The binder covers a patch of strands and neighbouring loops on GrlR, a negative regulator of type III secretion from Propionispira. The binder itself is a helical minibinder of 91 residues.

Target sequence: MEKSLWSVDFHSHDLSFGSGIVAFIENTVVGGDLSFYYVGTYSEKNDELSATVTITQFSPGISVFGQLKECTVIITGKRENSKISFSGYVDQHPELEVVAYMEKLTNI

Starting binder: HLKEDNAFARQRLLEDYKKLYRILKKILEDGKENRSVVKIVAENFLSLSAEYYDEKEDIDERLEKLEKMPYDEQVRVMLELLEENIEILEQ

Here is the predicted structure of the unmutated complex.
């Protein structure tokens, strides 16, 4: 997909728990918010996206990942124009699920 | 007593407590029980408090005690804790 910057809104149980910024650069995804940074890889096939993203806490904040300070999330999503809906789970704790809604802010 | 006594840390904790409070108020507006969200709110309140106040406690043990309460009591306890801590930080 194109190099681009996106907003992300994290949900659990249909409630928003936080938001951040994400960039797609070639096959890399990077981003962060006030408390966590994200680094991972993604692939796109048709309008379906798959990603493996490591999320690391660098400052206290609200999390839907329990008390984990670092975790790897397995993510799948579907792109519709300038919006992406993701769902995922923590690799070693699949009961910890997250949904994210992304909107494109700009091309890079 | 905050572990670091500075305006930025205090404001960030206040904003997070207020966010947890708004989440809890939202599930009350929905009018149906949501034990999973109460658990998320409680876990985050305890984790934030431990980080900012340098408190060593077994969060899982405290969550288990909370989960044994009737739902209405769980919500009341969490609302009171959040309200009290928000008030303290806003002084």
């Amino acid at each position: 997909m194109e190099k681009s910057l996106w907003s992300v809104d994290f949900h659990s149980h249909d409630l928003s728990f936080g938001s951040g910024i994400v960039a797609f650069i070639e096959n890399t995804v990077v981003g962060g918010d006030l408390s966590f940074y994200y680094v991972g890889t993604y692939s796109e096939k048709n309008d379906e996206l798959s990603a493996t993203v490591t999320i690391t806490q660098f400052s206290p904040g609200i999390s839907v990942f329990g008390q984990l300070k670092e975790c790897t999330v397995i993510i799948t999503g579907k792109r519709e124009n300038s919006k992406i809906s993701f769902s995922g789970y923590v690799d070693q704790h699949p009961e910890l699920e997250v949904v994210a809604y992304m909107e494109k802010l700009t091309n890079i | 007593h905050l572990k670091e006594d500075n305006a930025f840390a205090r404001q960030r904790l206040l904003e997070d407590y207020k966010k947890l409070y708004r989440i809890l108020k939202k599930i009350l507006e929905d009018g149906k029980e949501n034990r999973s969200v109460v658990k998320i709110v409680a876990e985050n309140f305890l984790s934030l408090s431990a980080e900012y106040y340098d408190e060593k406690e077994d969060i899982d043990e405290r969550l288990e005690k909370l989960e044994k309460m009737p739902y209405d009591e769980q919500v009341r306890v969490m609302l009171e804790l959040l309200e009290e801590n928000i008030e303290i930080l806003e002084q």

All structures and changes in binding described here come from computation, not from measurement. Each variant is made from the incumbent, the best design so far, and compared with it. Residues belong to the binder unless marked as the target's.

## Variant 1: position 48

Q: Leu48, in helix 2, rests against target Pro60 and Gly61. What does mutating Leu48 to Phe do?

A: Predicted affinity decreases sharply. The ring meets target Gly61 and Ile62, while Tyr52 leaves target Pro60 and Arg12 loses its hydrogen bond to the backbone of target Leu34. The extra bulk probably disturbs the fit around this loop.

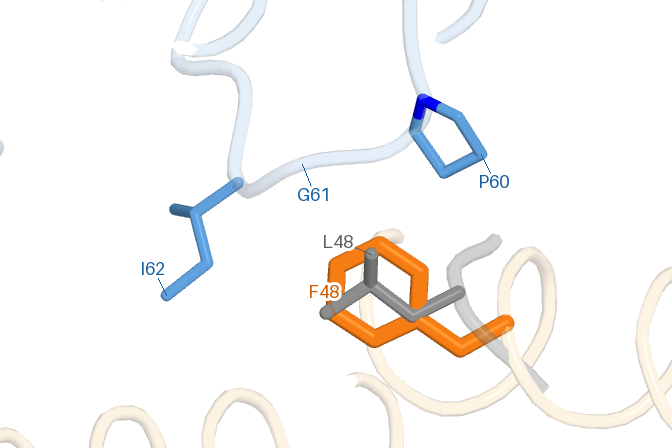
Leu48 to Phe, with the old side chain gray, the new one orange, and target Pro60, Gly61 and Ile62 blue. Throughout, dashed lines are the polar contacts of just the one model drawn; the text follows the consensus of the predictions, so the two can differ.

## Variant 2: position 16

Q: Asp16, in helix 1, lies against target Ile62. How does Asp16 to Leu fare?

A: Predicted affinity increases, making this the incumbent. Leucine touches target Gly61 as well as Ile62. A nonpolar side chain likely suits this greasy spot better than a charged one, enough to outweigh Arg12's lost hydrogen bonds to target Leu34, Ser59 and Pro60.

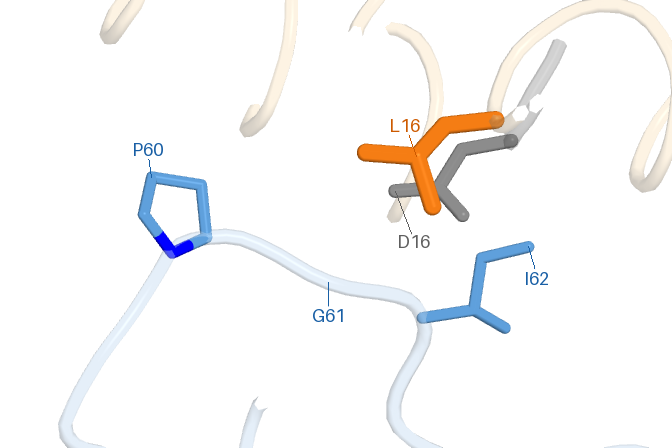
Asp16 to Leu beside target Pro60, Gly61 and Ile62.

## Variant 3: position 13

Q: Leu13, in helix 1, has no lasting contact with the target. Does Leu13 to Tyr matter?

A: It is predicted to be advantageous and is kept. Tyr13 and Leu16 both now meet target Pro60, as Leu48 and Glu51 draw back from it, and Glu51 forms a salt bridge with target Lys69. Aromatic rings pack well against proline, which may explain the gain.

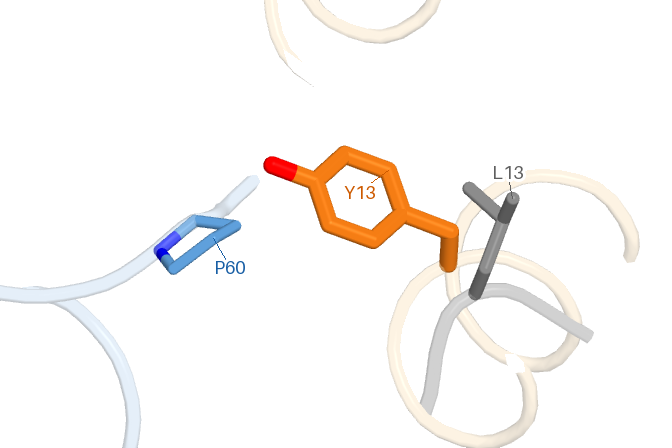
Leu13 to Tyr beside target Pro60.

## Variant 4: position 19

Q: Lys19, in helix 1, touches target Phe17 and Ile62 and hydrogen-bonds to that phenylalanine's backbone. What follows from Lys19 to Arg?

A: Predicted affinity decreases. Arginine keeps the hydrogen bond but no longer packs against target Phe17. Its broad, flat tip may fit this strand less well, despite the same charge.

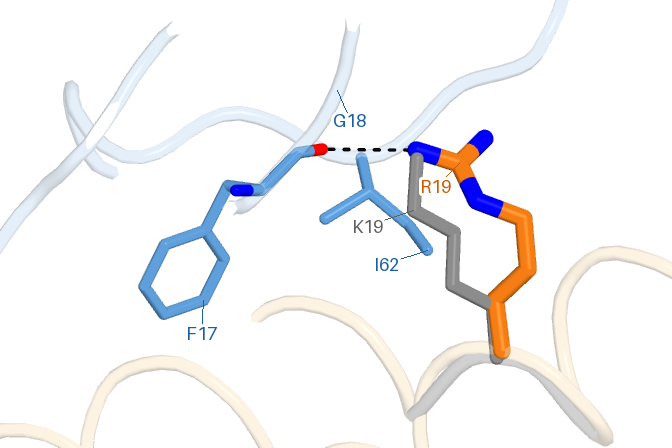
Lys19 to Arg with target Phe17, Gly18 and Ile62.

## Variant 5: position 47

Q: Ser47, in helix 2, makes no consistent target contact. What about Ser47 to Val?

A: The mutation is predicted to be tolerated, and the incumbent stays. Valine only grazes target Gln67 and Lys69, probably burying too little surface to matter.

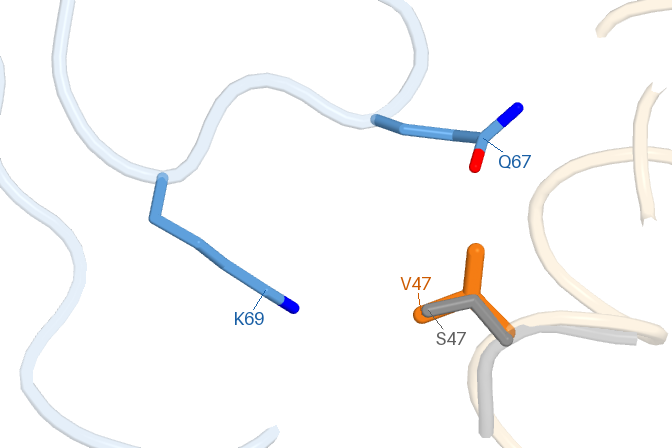
Ser47 to Val near target Gln67 and Lys69.

## Variant 6: position 16

Q: Leu16 now lies across target Pro60, Gly61 and Ile62. What happens with Leu16 to Tyr?

A: It is predicted to be very damaging. Tyrosine keeps those contacts and adds hydrogen bonds to target Ser35 and the backbone of target Pro60. Elsewhere, however, Glu43's hydrogen bond and Ile59's contact with target Gln67 disappear, along with Glu51's salt bridge. Accommodating the ring may shift the binder, so that local gains cost contacts farther away.

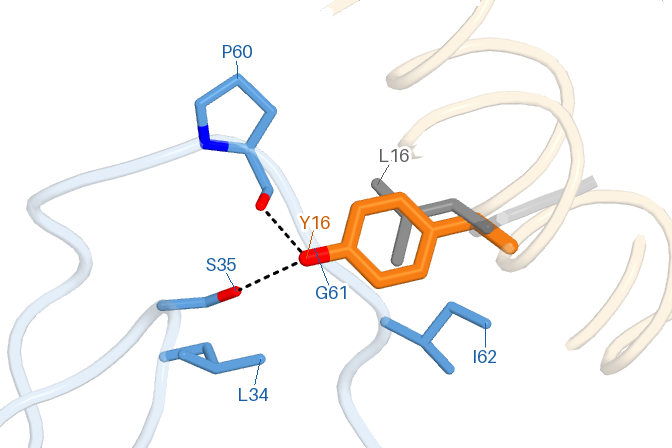
Leu16 to Tyr among target Leu34, Ser35, Pro60, Gly61 and Ile62.

## Variant 7: position 2

Q: Leu2, at the start of helix 1, has no regular partner on the target. Does Leu2 to Phe change anything?

A: Predicted affinity is essentially unchanged, and Leu2 stays. Phenylalanine finds no partner either, presumably because it lies outside the interface.

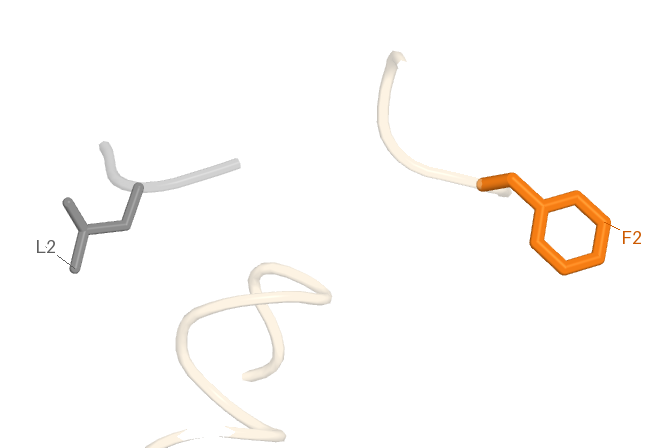
Leu2 to Phe, with the old binder laid onto the new pose and no target residue near enough to draw.

## Variant 8: position 51

Q: Glu51, in helix 2, forms a salt bridge with target Lys69. What does shortening Glu51 to Asp do?

A: Predicted affinity holds about level, so the incumbent remains. Aspartate loses the bridge and just brushes target Pro60. Salt bridges exposed to water often contribute little, as may be the case here.

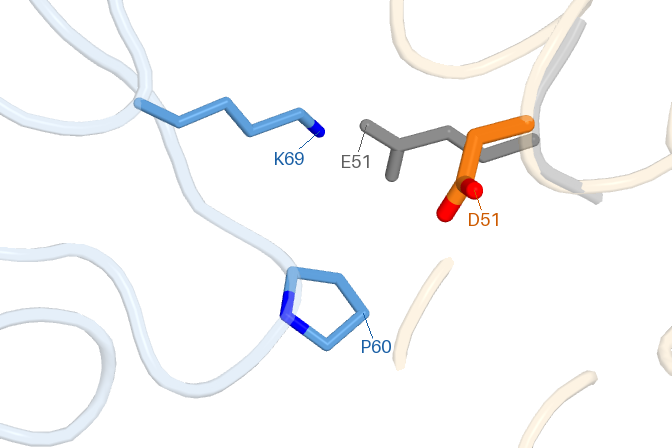
Glu51 to Asp with target Pro60 and Lys69.

## Variant 9: positions 16, 27, 40 and 43

Q: In helix 1, Leu16 covers target Pro60 through Ile62, and Ile27 grazes target Leu15. In helix 2, Ile40 meets target Phe17, and Glu43 touches target Gly66 and Gln67, hydrogen-bonding to the latter. How do Leu16 to Phe, Ile27 to Phe, Ile40 to Val and Glu43 to Asp fare together?

A: Predicted affinity decreases greatly. Phe16 still covers the loop, Phe27 presses on target Leu15, Val40 adds target Val64, and Asp43 bonds to the backbone of target Gln67. Contacts from Ser36 to target His13 and Val37 to target Leu15 vanish, as does the salt bridge. The ring at 16 is a suspect, given the tyrosine result, but its effect is not isolated.

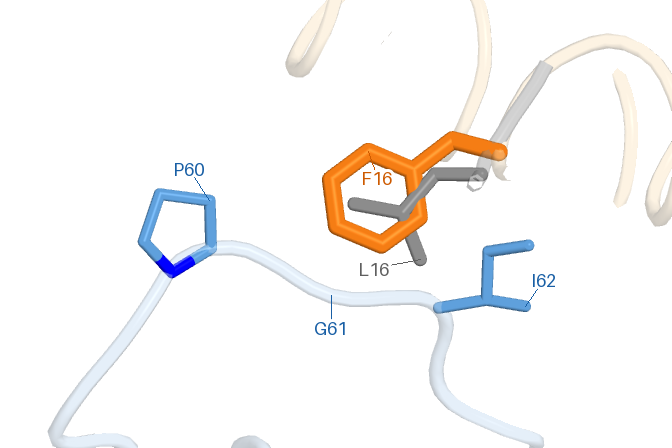
Leu16 to Phe beside target Pro60, Gly61 and Ile62.

## Variant 10: positions 2, 16, 27 and 48

Q: Leu2 is off the interface, Leu16 covers the target's Pro60 loop, Ile27 grazes target Leu15, and Leu48 skims target Pro60 and Gly61. What comes of Leu2 to Ile, Leu16 to Met, Ile27 to Leu and Leu48 to Ile?

A: The set is predicted to be severely damaging. The new side chains make much the same contacts, though Glu43 loses its hydrogen bond to target Gln67. The contacts do not explain so large a drop.

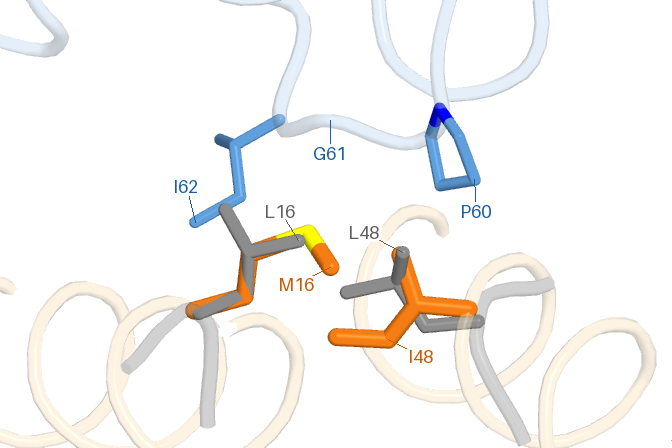
Leu16 to Met and Leu48 to Ile around target Pro60, Gly61 and Ile62.

## Variant 11: position 59

Q: Ile59, in helix 3, leans on target Gln67. What is the effect of Ile59 to Ser?

A: Predicted affinity decreases steeply. Serine makes no lasting contact, and both Glu43 and Asp60 lose their hydrogen bonds to target Gln67. Isoleucine probably holds the glutamine in place for these polar partners.

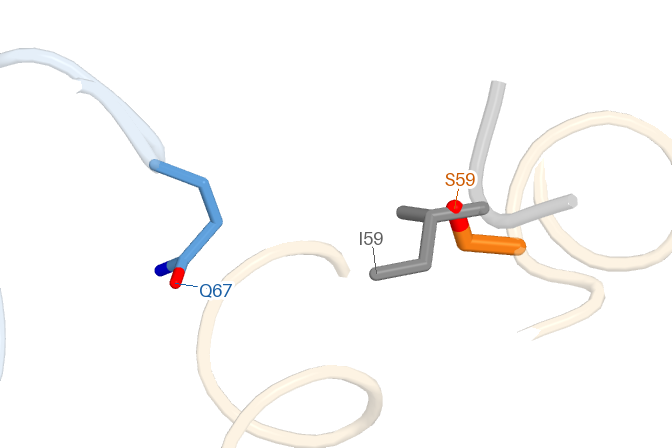
Ile59 to Ser near target Gln67.

## Variant 12: position 40

Q: Ile40 sits against target Phe17. How does Ile40 to Lys turn out?

A: This mutation is predicted to be damaging. Lysine still touches target Phe17 and hydrogen-bonds to target Ser12 and the backbone of target Val64, but Glu43's bond to target Gln67 goes. The new bonds may not repay the cost of partly burying a charge.

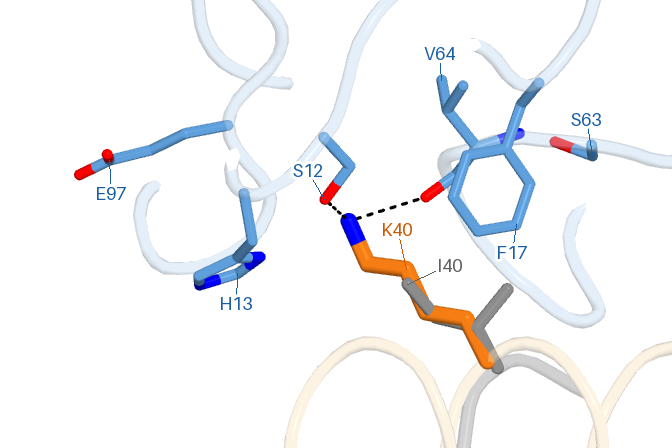
Ile40 to Lys among target residues including Ser12, Phe17 and Val64.

## Variant 13: positions 27, 36, 47 and 53

Q: Ile27 grazes target Leu15. In helix 2, Ser36 touches target His13, while Ser47 and Tyr53 lack regular target partners. What results from Ile27 to Val, Ser36 to Gly, Ser47 to Val and Tyr53 to Phe?

A: Predicted affinity increases, and all four enter the incumbent. Val27 only brushes target Leu15, as Gly36 does target His13 and Val47 target Gln67 and Lys69; Phe53 stays clear. Asn34, in a loop, gains a hydrogen bond to the backbone of target His13, and Val37 trades that histidine for target Phe17. A subtle resettling may be responsible, but no single mutation can be credited.

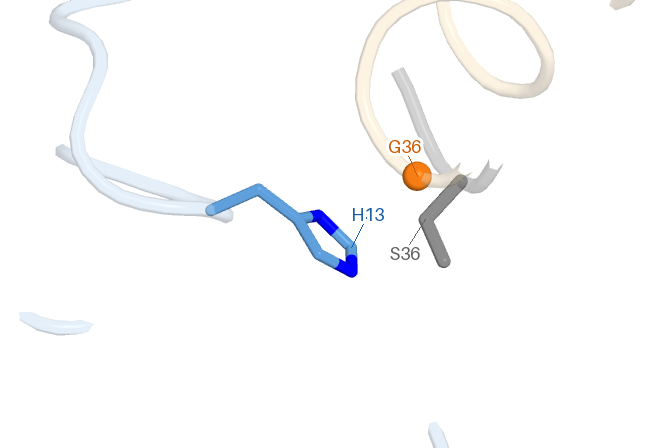
Ser36 to Gly beside target His13.

## Variant 14: positions 13, 23, 26 and 59

Q: Along helix 1, Tyr13 meets target Pro60, Ile23 target Phe17, and Lys26 target Leu15; in helix 3, Ile59 meets target Gln67. What about combining Tyr13 to Phe, Ile23 to Met, Lys26 to Leu and Ile59 to Thr?

A: Predicted affinity decreases. The helix 1 positions keep their partners, and Met23 adds target Leu15, but Val37 leaves target Phe17. Thr59 hardly reaches target Gln67, which loses its bonds to Glu43 and Asp60. The resemblance to Ser59 suggests, without proving, that position 59 is responsible.

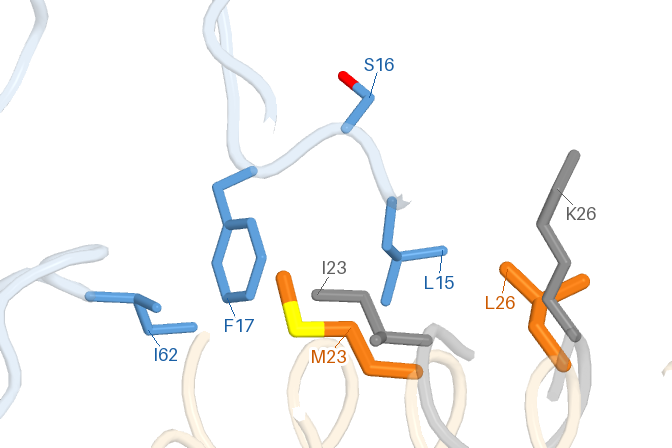
Ile23 to Met and Lys26 to Leu with target Leu15, Ser16, Phe17 and Ile62.

## Variant 15: position 51

Q: Glu51 still pairs with target Lys69. How does Glu51 to Asp fare in the present incumbent?

A: Again it is predicted to be tolerated, and is not adopted. Aspartate gives up the bridge and skims target Pro60, further suggesting that the pairing is dispensable.

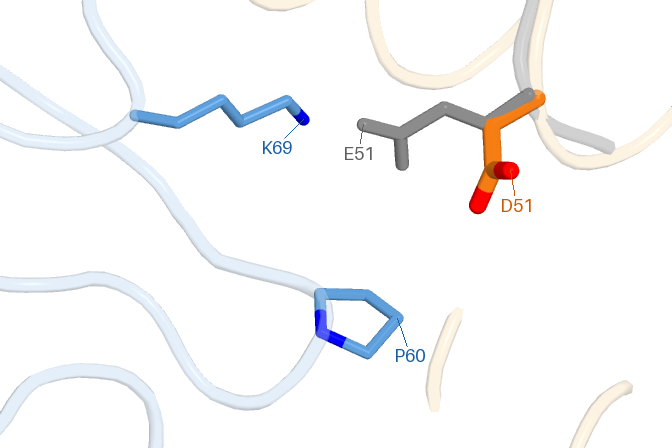
Glu51 to Asp near target Pro60 and Lys69.

## Variant 16: position 26

Q: Lys26 lies against target Leu15. What does Lys26 to Met bring?

A: Predicted affinity scarcely moves, and lysine stays. Methionine has no lasting contact with the target, so the original one was probably worth little.

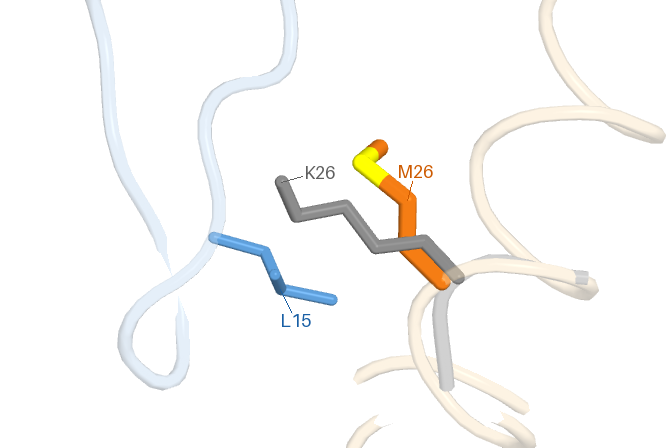
Lys26 to Met near target Leu15.

## Variant 17: position 36

Q: Gly36 lightly brushes target His13. What happens on reverting Gly36 to Ser?

A: The reversal is predicted to be neutral, so glycine remains. Serine touches and hydrogen-bonds to target His13, and Val37 regains that residue, while Ile40 loses target Val64. Glycine alone therefore seems unlikely to explain the gain in variant 13.

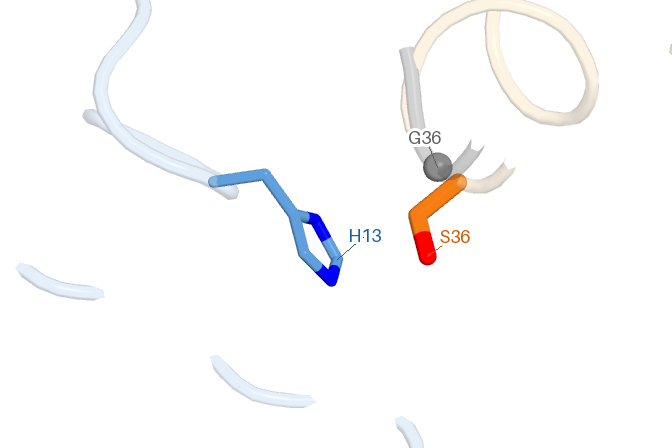
Gly36 to Ser beside target His13.

## Variant 18: position 19

Q: Lys19 hydrogen-bonds to the backbone of target Phe17 and touches target Ile62. How does Lys19 to Leu compare?

A: It is predicted to be damaging. Leucine keeps the contact with target Ile62, but its side chain cannot donate a hydrogen bond. Since arginine kept that bond and also fell short, both lysine's amine and its slender shape probably matter.

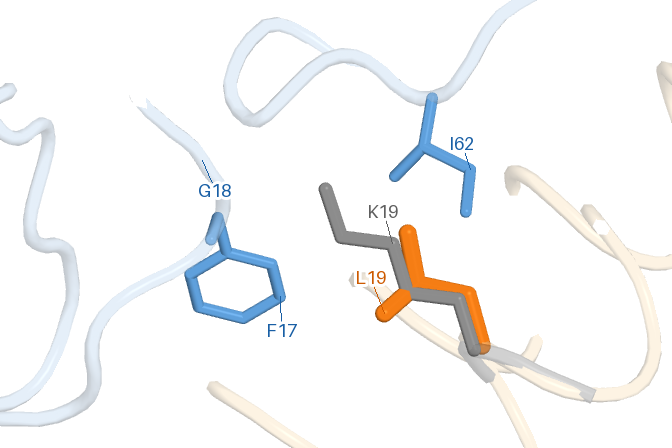
Lys19 to Leu with target Phe17, Gly18 and Ile62.

## Variant 19: positions 16, 36, 51 and 59

Q: Leu16 covers target Pro60 through Ile62, Gly36 grazes target His13, Glu51 pairs with target Lys69, and Ile59 leans on target Gln67. What follows from Leu16 to Asn, Gly36 to Lys, Glu51 to Tyr and Ile59 to Val?

A: Predicted affinity decreases drastically. The binder cannot be placed reliably on the target, so its contacts cannot be read. A polar residue at 16 is one plausible cause, though any of the four could contribute.

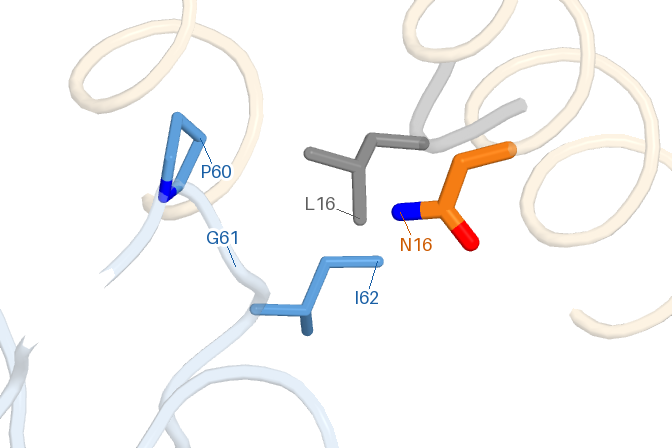
Leu16 to Asn, with the variant laid onto the earlier design's pose beside target Pro60, Gly61 and Ile62.

## What this target wants

The best design overall is variant 13: HLKEDNAFARQRYLELYKKLYRILKKVLEDGKENRGVVKIVAENFLVLSAEYFDEKEDIDERLEKLEKMPYDEQVRVMLELLEENIEILEQ

It carries Leu13 to Tyr, Asp16 to Leu, Ile27 to Val, Ser36 to Gly, Ser47 to Val and Tyr53 to Phe. Its predicted affinity is far above that of the starting binder, and its interface is modelled with confidence.

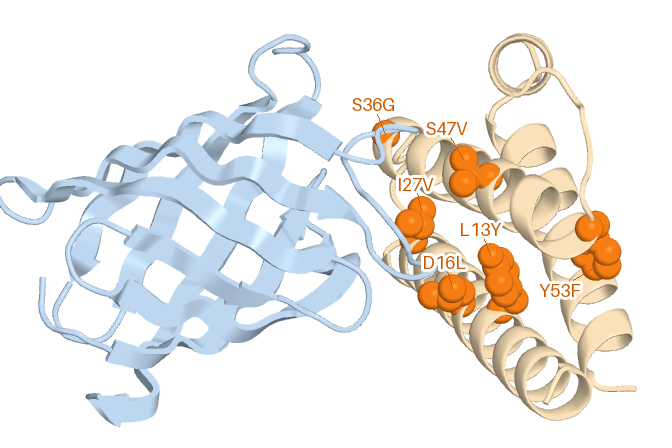
The final complex, with the target pale blue, the binder pale orange and side chains that differ from the start as orange spheres.

The predictions favor covering the target's loop from Pro60 to Ile62 with leucine at binder position 16 and tyrosine at 13. At target Phe17, they favor lysine at 19 to reach the backbone and nonpolar isoleucine at 40 to pack alongside. At target Gln67, they favor isoleucine at 59, together with hydrogen bonds from Glu43 and Asp60. Hydrogen bonds from Arg12, Asn34 and Asn44 and packing by Leu20, Ile23 and Val37 round out the modelled interface, though these positions go untested.

Positions 2, 26, 36, 47 and 51 accept the single mutations tried. The predictions disfavor aromatic rings at 16 or 48, aspartate at 16, arginine or leucine at 19, lysine at 40 and a small polar residue at 59. On this surface, they tend to reward well-fitting nonpolar contact over added hydrogen bonds that disturb existing ones.